Fitting a nanobody to a YwqK family antitoxin

A tryptophan sits just after a pair of aspartates in a loop of the target, a YwqK family toxin-antitoxin system antitoxin from Winogradskyella. Beside that acidic loop lie strands rich in aromatic side chains.

Target sequence: MKKQLTLIVILLINLMVFGQSQDEKAPEGKIKDHKGYNDAGKLIAEGKIDEGYHKYGKWVYYHYSGVKSQEETYKNWVCVGERKRYFENGKLKEYLLYDDEGNLKECKRYYSNGQLRLESATDGQFDDWNPYFDGTVIMYHENGALMMVGQMEDKKCKGDWVYYNDDGTIKETVDKTGEYFYDD

Starting nanobody: QVQLQESGGGLVQAGGSLRLSCAASGRTDSIYESGWFRQAPGTEREFVAAIEWSYDVHYYADSVKGRFTISIDKAKNTVYLQMNSLKPEDTAVYYCAARFGYDREQRYDYWGQGTQVTVSS

This is the structural model for those sequences.
């Protein structure tokens, strides 16, 4: 009696799994190529969309020159993994790292000469308009010397922000609690 | 909150033209992308065209490419769909939709009430 019941349950589970293999029979056109153009007809964006018109998988964007301007990956309607933006000269401008749930983990921004300009690490915070900076924010001079270190909490500056001269000495310390930080 | 209102629908003979408008109000500075979708009776809603509000990038469904043009007047917070060389199969209710920012969720959350387009033979 137990052996026959176990066999029936295993058989039913297998039938349910095979009957649920609808992904083998996914409707034609469920995932489609999708391309965006400017007014001059030049290709500016390409990737795939699902049937609900959500970006799917890898997406690539171009400057008007045809040089890659941005690349990103979408999974479950959110950006995951690396998002990279590029200057017209092809050098990395911005690097963002998302986890598999779309939470921003890391932000780096660069000068057009390739030198690191800004970095911040954050833990699990969703993006809002410009909330990348929730934790320590570090900026560098174009020559690579430390320029500024500060803290962000709840999209606002917190506590003292320390600014440095090119020789590494402190230039000034400013309590910026409650102020907004904008990276221009 | 964004509110969308379509206008410009109507009856037109095959080969004719119509221009649809979608006026946006509310938090219009937060709109990343506007789109047009359509639905004929007994069918699923289908994508027609979209434009990113930076207006550098526009997208079209294959069935309308070359005949329809999407555009935006940001001063009026209005998105247009110019429909040329209309065919009977373009007959549908046309919906304007919008989605916000580069946020991580890529859904069209705001929809207009729809405007009827009827193309007669």
């Amino acid at each position: 009696m137990k052996k026959q019941l176990t066999l029936i349950v295993i058989l039913l589970i297998n039938l349910m799994v095979f009957g649920q293999s609808q992904d083998e029979k996914a409707p034609e056109g469920k995932i489609k190529d999708h391309k965006g153009y400017n007014d001059a007809g030049k290709l500016i964006a390409e990737g795939k969309i699902d049937e609900g018109y959500h970006k799917y998988g890898k997406w690539v964007y171009y400057h008007y020159s045809g040089v890659k301007s941005q690349e990103e990956t979408y999974k479950n309607w959110v950006c995951v993994g690396e998002r990279k933006r590029y200057f017209e000269n092809g050098k990395l401008k911005e690097y963002l790292l998302y986890d598999d749930e779309g939470n921003l983990k890391e932000c780096k921004r660069y000068y057009s000469n390739g030198q690191l300009r800004l970095e911040s690490a954050t833990d699990g915070q969703f993006d809002d308009w410009n909330p990348y900076f929730d934790g320590t924010v570090i900026m560098y001079h174009e020559n690579g010397a430390l320029m500024m270190v500060g803290q962000m909490e709840d999209k606002k500056c917190k506590g003292d922000w320390v600014y440095y001269n090119d020789d590494g000495t402190i230039k000034e310390t400013v309590d910026k609690t409650g102020e907004y930080f904008y990276d221009d | 909150q964004v509110q969308l209102q379509e206008s410009g629908g109507g009856l037109v003979q095959a080969g004719g033209s119509l221009r649809l408008s979608c006026a946006a109000s509310g938090r219009t500075d937060s709109i990343y992308e506007s789109g047009w979708f359509r639905q004929a009776p007994g069918t699923e809603r289908e994508f027609v065209a979209a434009i990113e509000w930076s207006y550098d990038v526009h997208y079209y469904a294959d069935s309308v490419k070359g005949r329809f043009t999407i555009s935006i007047d940001k001063a009026k917070n209005t998105v247009y769909l110019q429909m040329n060389s209309l065919k009977p199969e373009d007959t549908a209710v046309y919906y304007c939709a919008a989605r916000f920012g580069y946020d991580r969720e890529q859904r069209y959350d705001y929809w207009g009430q729809g405007t009827q387009v009827t193309v007669s033979s």

Every structure and outcome here is a computed prediction, not a laboratory measurement. Residues are numbered sequentially along each chain, without an antibody numbering scheme. All substitutions are in the binder, and each mutant is built on, and compared with, the best design so far.

Binder Tyr59, in CDR2, rests against target His34, Lys35, Gly36, Ala45 and Trp59. Does Y59T compromise binding?

Result: Yes, severely, in the prediction, which finds no reliable complex. Threonine is probably too short to cover the surface that the ring spans.

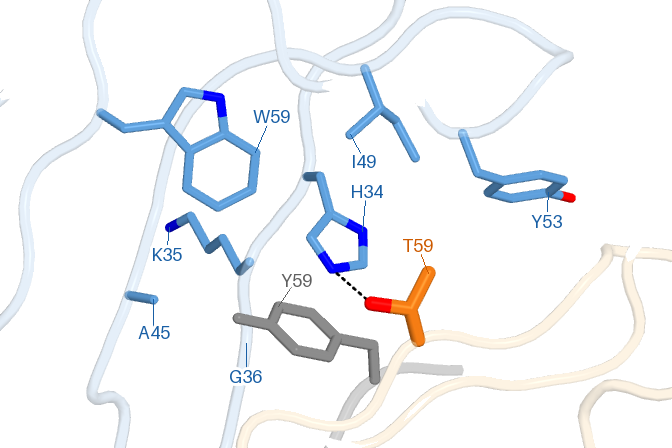
Y59T near target His34, Lys35, Gly36 and Trp59, with the old side chain gray, the new one orange and the target's residues blue. Throughout, dashed lines are the polar contacts of just the one model drawn; some don't hold up in repeat predictions, and the text doesn't count them.

Binder Asp56, in CDR2, hydrogen-bonds to target Tyr64. Would D56N outcompete the starting design?

Result: Plausibly it would, and D56N is kept. Asn56 gives up that bond and only grazes target Tyr37, Asn38 and Asp39, while binder Glu33 gains a hydrogen bond to target Tyr53. Removing a negative charge near Asp39 may help.

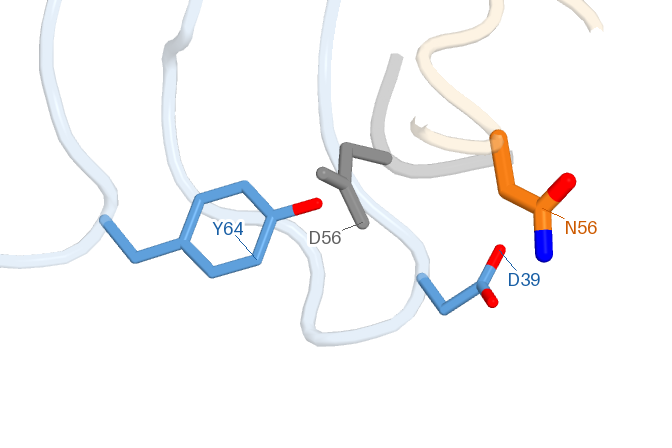
D56N with target Asp39 and Tyr64.

Binder Val57, in CDR2, lies against target Gly36 and Ile44, while Gly101, in CDR3, brushes target Asp128 and Trp129. Does V57M/G101D gain or lose affinity?

Result: It loses a great deal of predicted affinity and has no dependable placement. Methionine may crowd the strand, or aspartate may repel the acidic loop; the pair cannot tell us which.

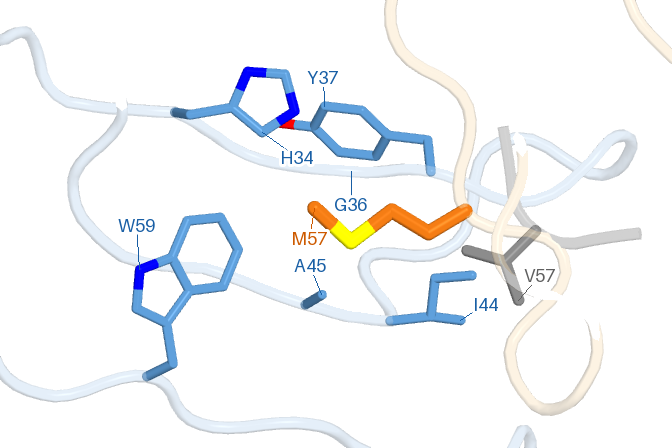
V57M with target Gly36, Tyr37 and Ile44.

Binder Tyr59 covers the patch around target His34 and Trp59, and Glu105, in CDR3, forms a salt bridge with target Lys25 and touches Val78. Does Y59L/E105D weaken binding?

Result: Yes, predicted binding falls sharply, with no settled complex. Taken with Y59T, this suggests a need for the ring, although the shorter acid at 105 could contribute.

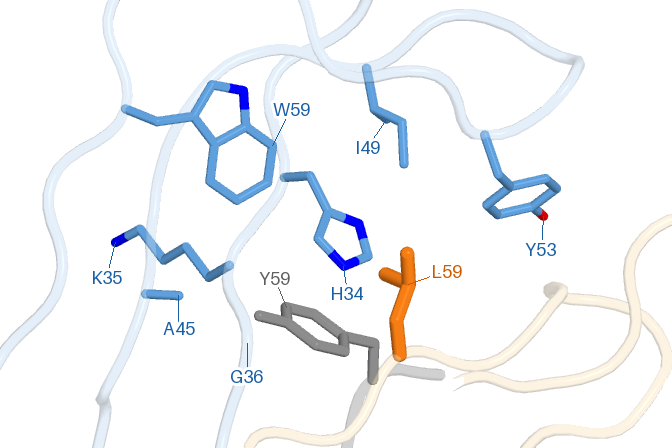
Y59L with target His34, Gly36 and Trp59.

In CDR3, binder Arg104 contacts target Gly102. Its neighbor Gln106 nestles among target His54, Lys55, Tyr74 and Trp77, hydrogen-bonding to the backbones of Lys55 and Trp77. Would R104N/Q106Y beat the best design so far?

Result: No, it would plausibly lose by a wide margin, as its position on the target is uncertain. Lost reach at 104 or added bulk at 106 could be responsible.

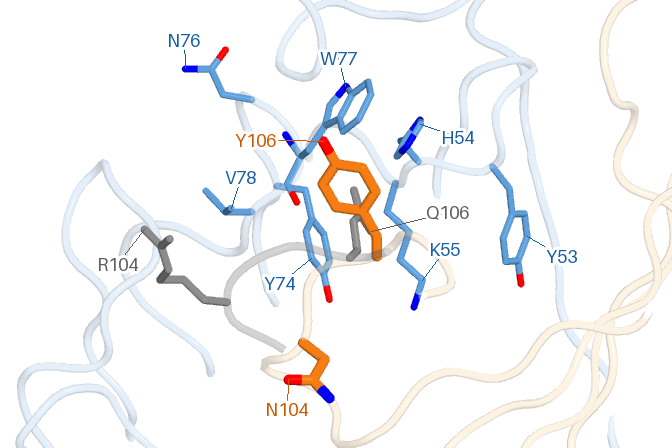
R104N/Q106Y laid onto the earlier design's pose, with target His54, Lys55, Tyr74 and Trp77.

The amide of binder Gln106 hydrogen-bonds to the backbone of target Lys55. Does Q106E raise or lower affinity?

Result: Predicted affinity drops steeply, and no trustworthy complex emerges. Glutamate has nearly the same shape but is charged and cannot donate a side-chain hydrogen bond, so the neutral amide seems to matter.

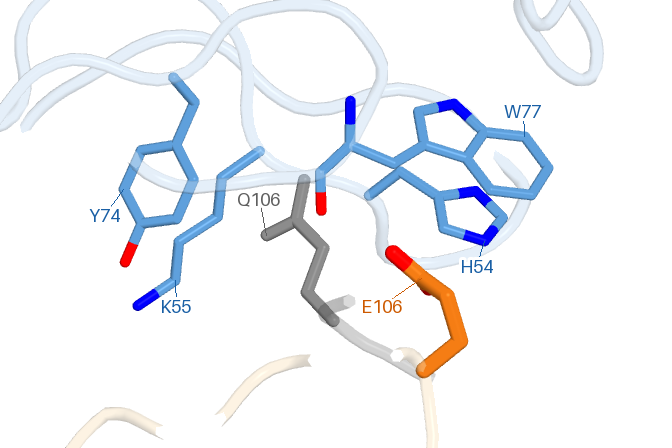
Q106E with target His54, Lys55, Tyr74 and Trp77.

Binder Ala50, in CDR2, sits against target Tyr53. Does A50Y impair binding?

Result: Yes, it is predicted to do so badly, leaving no credible docking. Binder Phe37 and Tyr108 already contact Tyr53 in the starting design, so there is probably no room for another ring.

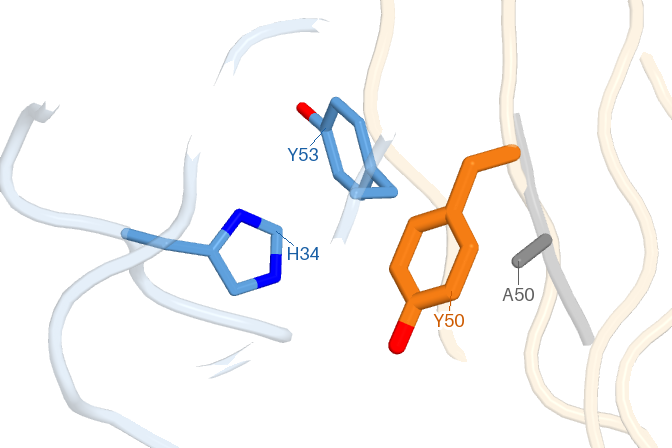
A50Y with target His34 and Tyr53.

Binder Tyr102, in CDR3, leans on target Phe126 and Asp128. Would Y102P outcompete the best design so far?

Result: No, it is expected to fall far behind, with no reliable fit. Proline removes the ring and restricts the backbone, which may distort CDR3.

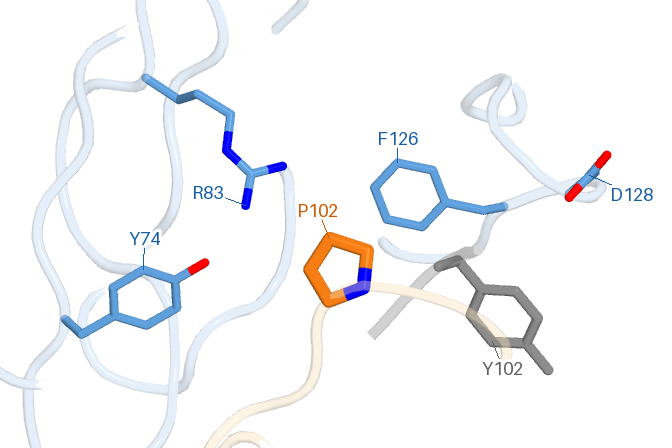
Y102P laid onto the earlier design's pose, with target Phe126 and Asp128.

Binder Ser30, in CDR1, makes only glancing contact with target Asp128. Does S30H gain or lose affinity?

Result: Neither; predicted affinity is about unchanged, and Ser30 stays. His30 hydrogen-bonds to Asp128, but a bond at the edge of the interface may do little more than replace one to water.

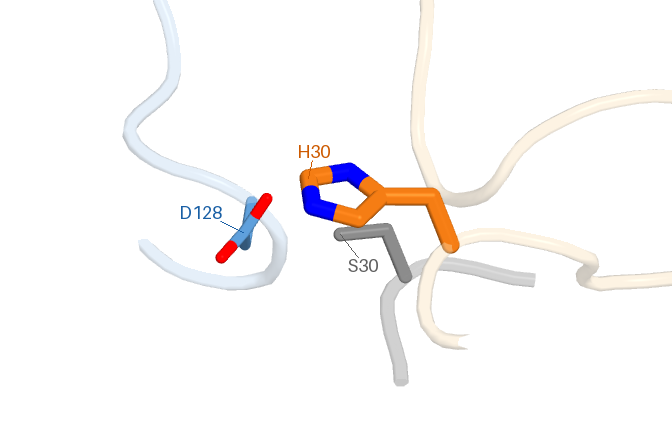
S30H with target Asp128.

Binder His58, in CDR2, pairs backbone to backbone with target Tyr37 and also hydrogen-bonds to Asp39 and the backbones of Tyr37 and Asn38. Binder Tyr102 contacts target Phe126 and Asp128. Does H58F/Y102L compromise binding?

Result: No, predicted binding is intact but no better, so neither substitution is kept. Phe58 retains the backbone pairing and lies against Asn38 and Asp39, while Leu102 meets target Trp129. The binder shifts, gaining contact with target Trp77 and rearranging its contacts with Tyr53. The histidine's side-chain bonds appear replaceable.

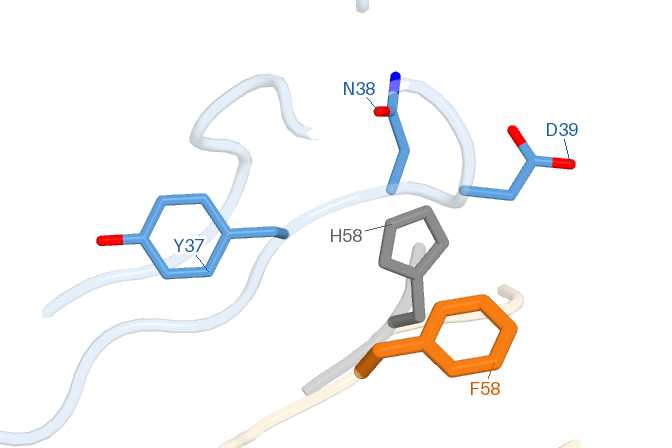
H58F with target Tyr37, Asn38 and Asp39.

Binder Glu33, in CDR1, hydrogen-bonds to target Tyr53, and Gln106 to the backbones of target Lys55 and Trp77. Would E33M/Q106M win against the best design so far?

Result: No, it would plausibly lose heavily, and its placement is unresolved. Both substitutions remove polar side-chain groups. This fits a need for the amide at 106, though E33M may share the blame.

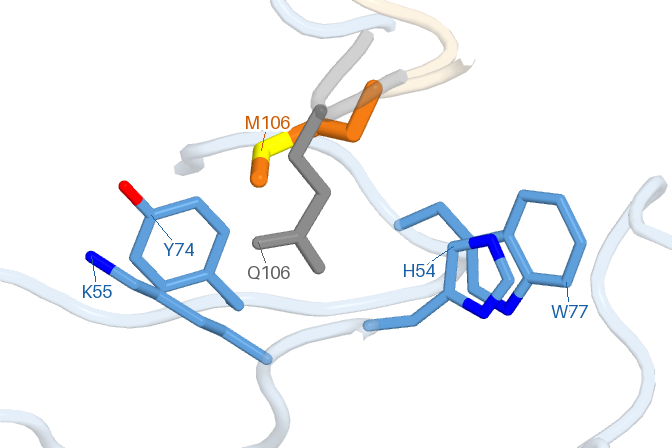
Q106M with target His54, Lys55, Tyr74 and Trp77.

Binder Arg104 reaches target Gly102, next to Glu101. Does R104T raise or lower affinity?

Result: It greatly lowers predicted affinity, yielding no convincing complex. Arginine's length and positive charge may suit this acidic turn, and neither threonine nor the earlier asparagine offers them.

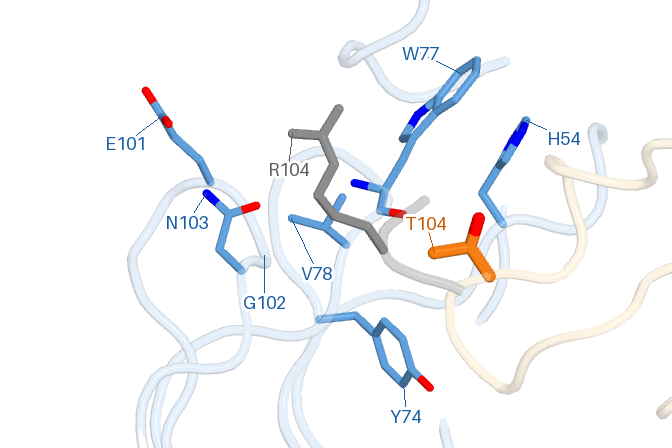
R104T laid onto the earlier design's pose, with target Val78, Glu101, Gly102 and Asn103.

Binder Asn56 lightly touches target Tyr37, Asn38 and Asp39. Does N56T weaken binding?

Result: Yes, predicted binding is weaker. Thr56 skims the same residues. Binder Glu52 gains a salt bridge to target Lys55, but the Glu33 bond to target Tyr53 and the Glu105 bridge to target Lys25 disappear. Neutrality at 56 is apparently not enough, and the local contacts do not explain the preference for asparagine.

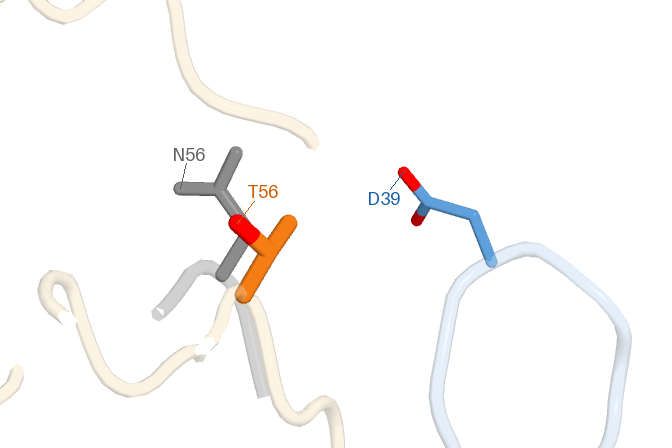
N56T with target Asp39.

Binder His58 runs alongside target Tyr37 and Asn38 and hydrogen-bonds to Asp39. Would H58E outcompete the best design so far?

Result: No, it is predicted to trail far behind, without a dependable binding position. A carboxylate here probably repels Asp39.

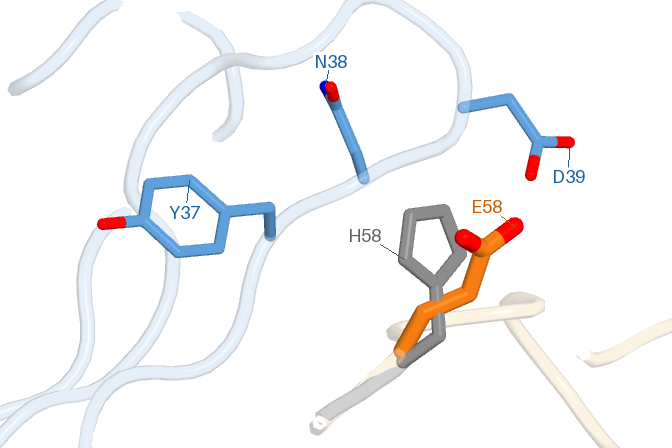
H58E laid onto the earlier design's pose, with target Tyr37, Asn38 and Asp39.

Binder His58 bonds along target Tyr37 to Asp39, while Glu105 bridges to target Lys25 and touches Val78. Does H58L/E105R gain or lose affinity?

Result: It gains predicted affinity, and both substitutions join D56N. Leu58 keeps the backbone pairing and rests against Tyr37, Asn38 and Asp39. Arg105 only brushes target Gln22, His54, Trp77 and Val78, and binder Gln106 loses its backbone bond to target Trp77. The contacts offer no clear explanation, and neither substitution can be credited alone.

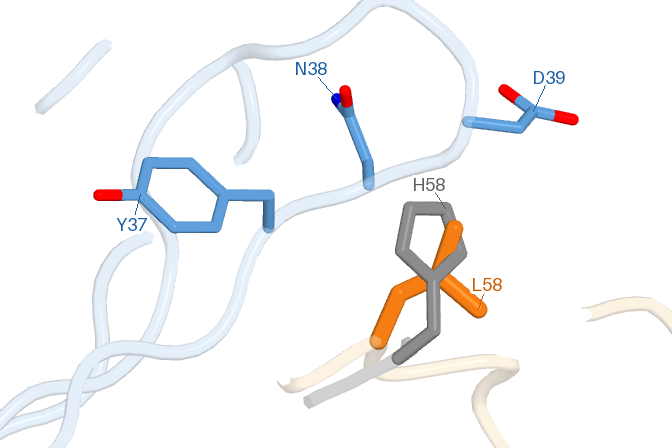
H58L with target Tyr37, Asn38 and Asp39.

Binder Ser54, in CDR2, just reaches target Trp129, and Gly101 now has no consistent target contact. Does S54P/G101R compromise binding?

Result: It does not; it strengthens predicted binding, and both are kept. Pro54 and Arg101 settle against Trp129. Arg101 also forms a salt bridge with target Asp127 and a backbone hydrogen bond with Asp128, to which binder Tyr32 now bonds too. Charge pairing and covering the tryptophan probably help, though the two contributions cannot be separated.

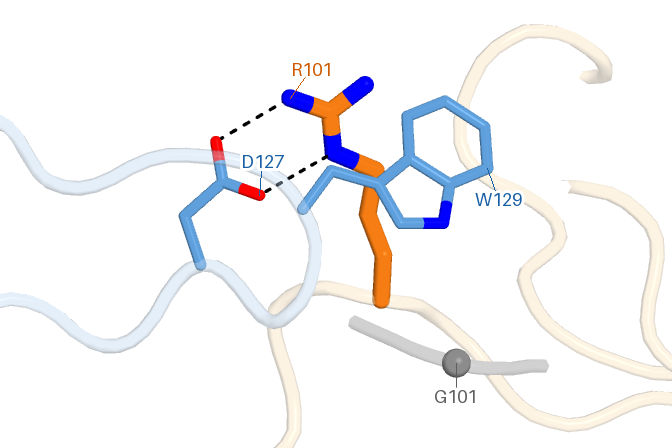
G101R with target Asp127 and Trp129.

Binder Tyr32, in CDR1, hydrogen-bonds to target Asp128 and lies against both it and Trp129. Would Y32N outcompete the best design so far?

Result: Plausibly yes, and Y32N is kept. Asn32 preserves the hydrogen bond and the Trp129 contact, while binder Trp53 gains packing and a backbone hydrogen bond with Trp129. The smaller residue may let that loop approach more closely. This apparently outweighs binder Glu52 nearing the like-charged Asp128 and Leu58 losing its packing against target Tyr37.

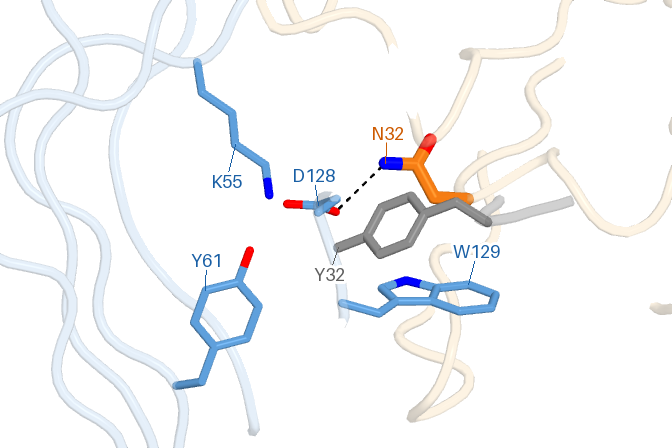
Y32N with target Lys55, Tyr61, Asp128 and Trp129.

Binder Leu58 pairs with the backbone of target Tyr37 and touches Asp39, while Tyr102 now rests on target Asp127. Does L58D/Y102N gain or lose affinity?

Result: It loses much of its predicted affinity, with no reliable complex, and is set aside. As with H58E, an acid beside Asp39 is a likely cause, though losing the ring at 102 may add to it.

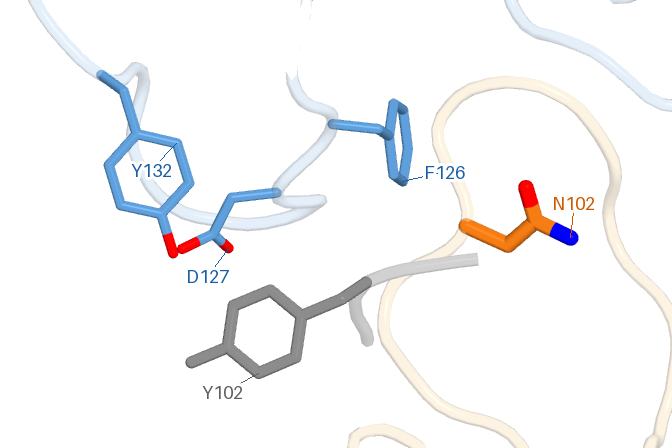
Y102N laid onto the earlier design's pose, with target Phe126, Asp127 and Tyr132.

The best design overall carries Y32N/S54P/D56N/H58L/G101R/E105R. It is predicted to bind far better than the starting nanobody, and its interface is modelled with confidence.

Final nanobody: QVQLQESGGGLVQAGGSLRLSCAASGRTDSINESGWFRQAPGTEREFVAAIEWPYNVLYYADSVKGRFTISIDKAKNTVYLQMNSLKPEDTAVYYCAARFRYDRRQRYDYWGQGTQVTVSS

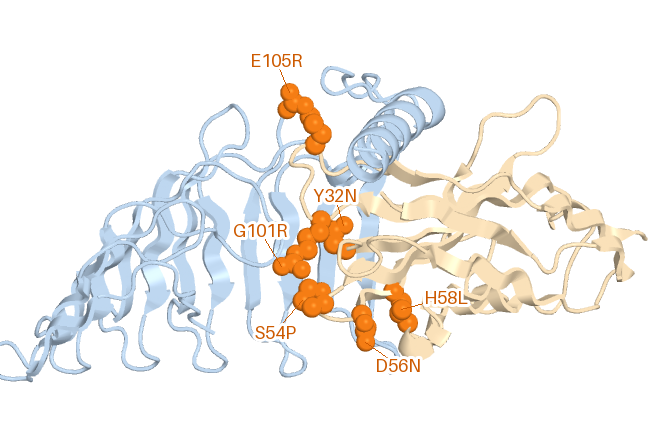
The whole final complex, with the target pale blue, the binder pale orange and the side chains that differ from the start as orange spheres.

Along the target strand from His34 to Tyr37, the predictions favor keeping binder Tyr59 and Val57, with a non-acidic residue at 58, such as leucine, pairing backbones with Tyr37. At 56, asparagine is preferred to aspartate or threonine. Target Tyr53 takes aromatic contacts from binder Phe37, Phe47 and Tyr108, with a small residue at 50.

At the target's acidic loop, the predictions favor binder Arg101 against Asp127, a compact hydrogen-bonding Asn32 beside Asp128, and Trp53 and Pro54 against Trp129. In CDR3 they also favor a long, positive Arg104 near target Glu101 and Gly102, and the neutral amide of Gln106 beside target Tyr74. They argue against acids at binder positions 58 and 106 and possibly 101, bulk at 50, proline at 102, and shortening 59 or 104.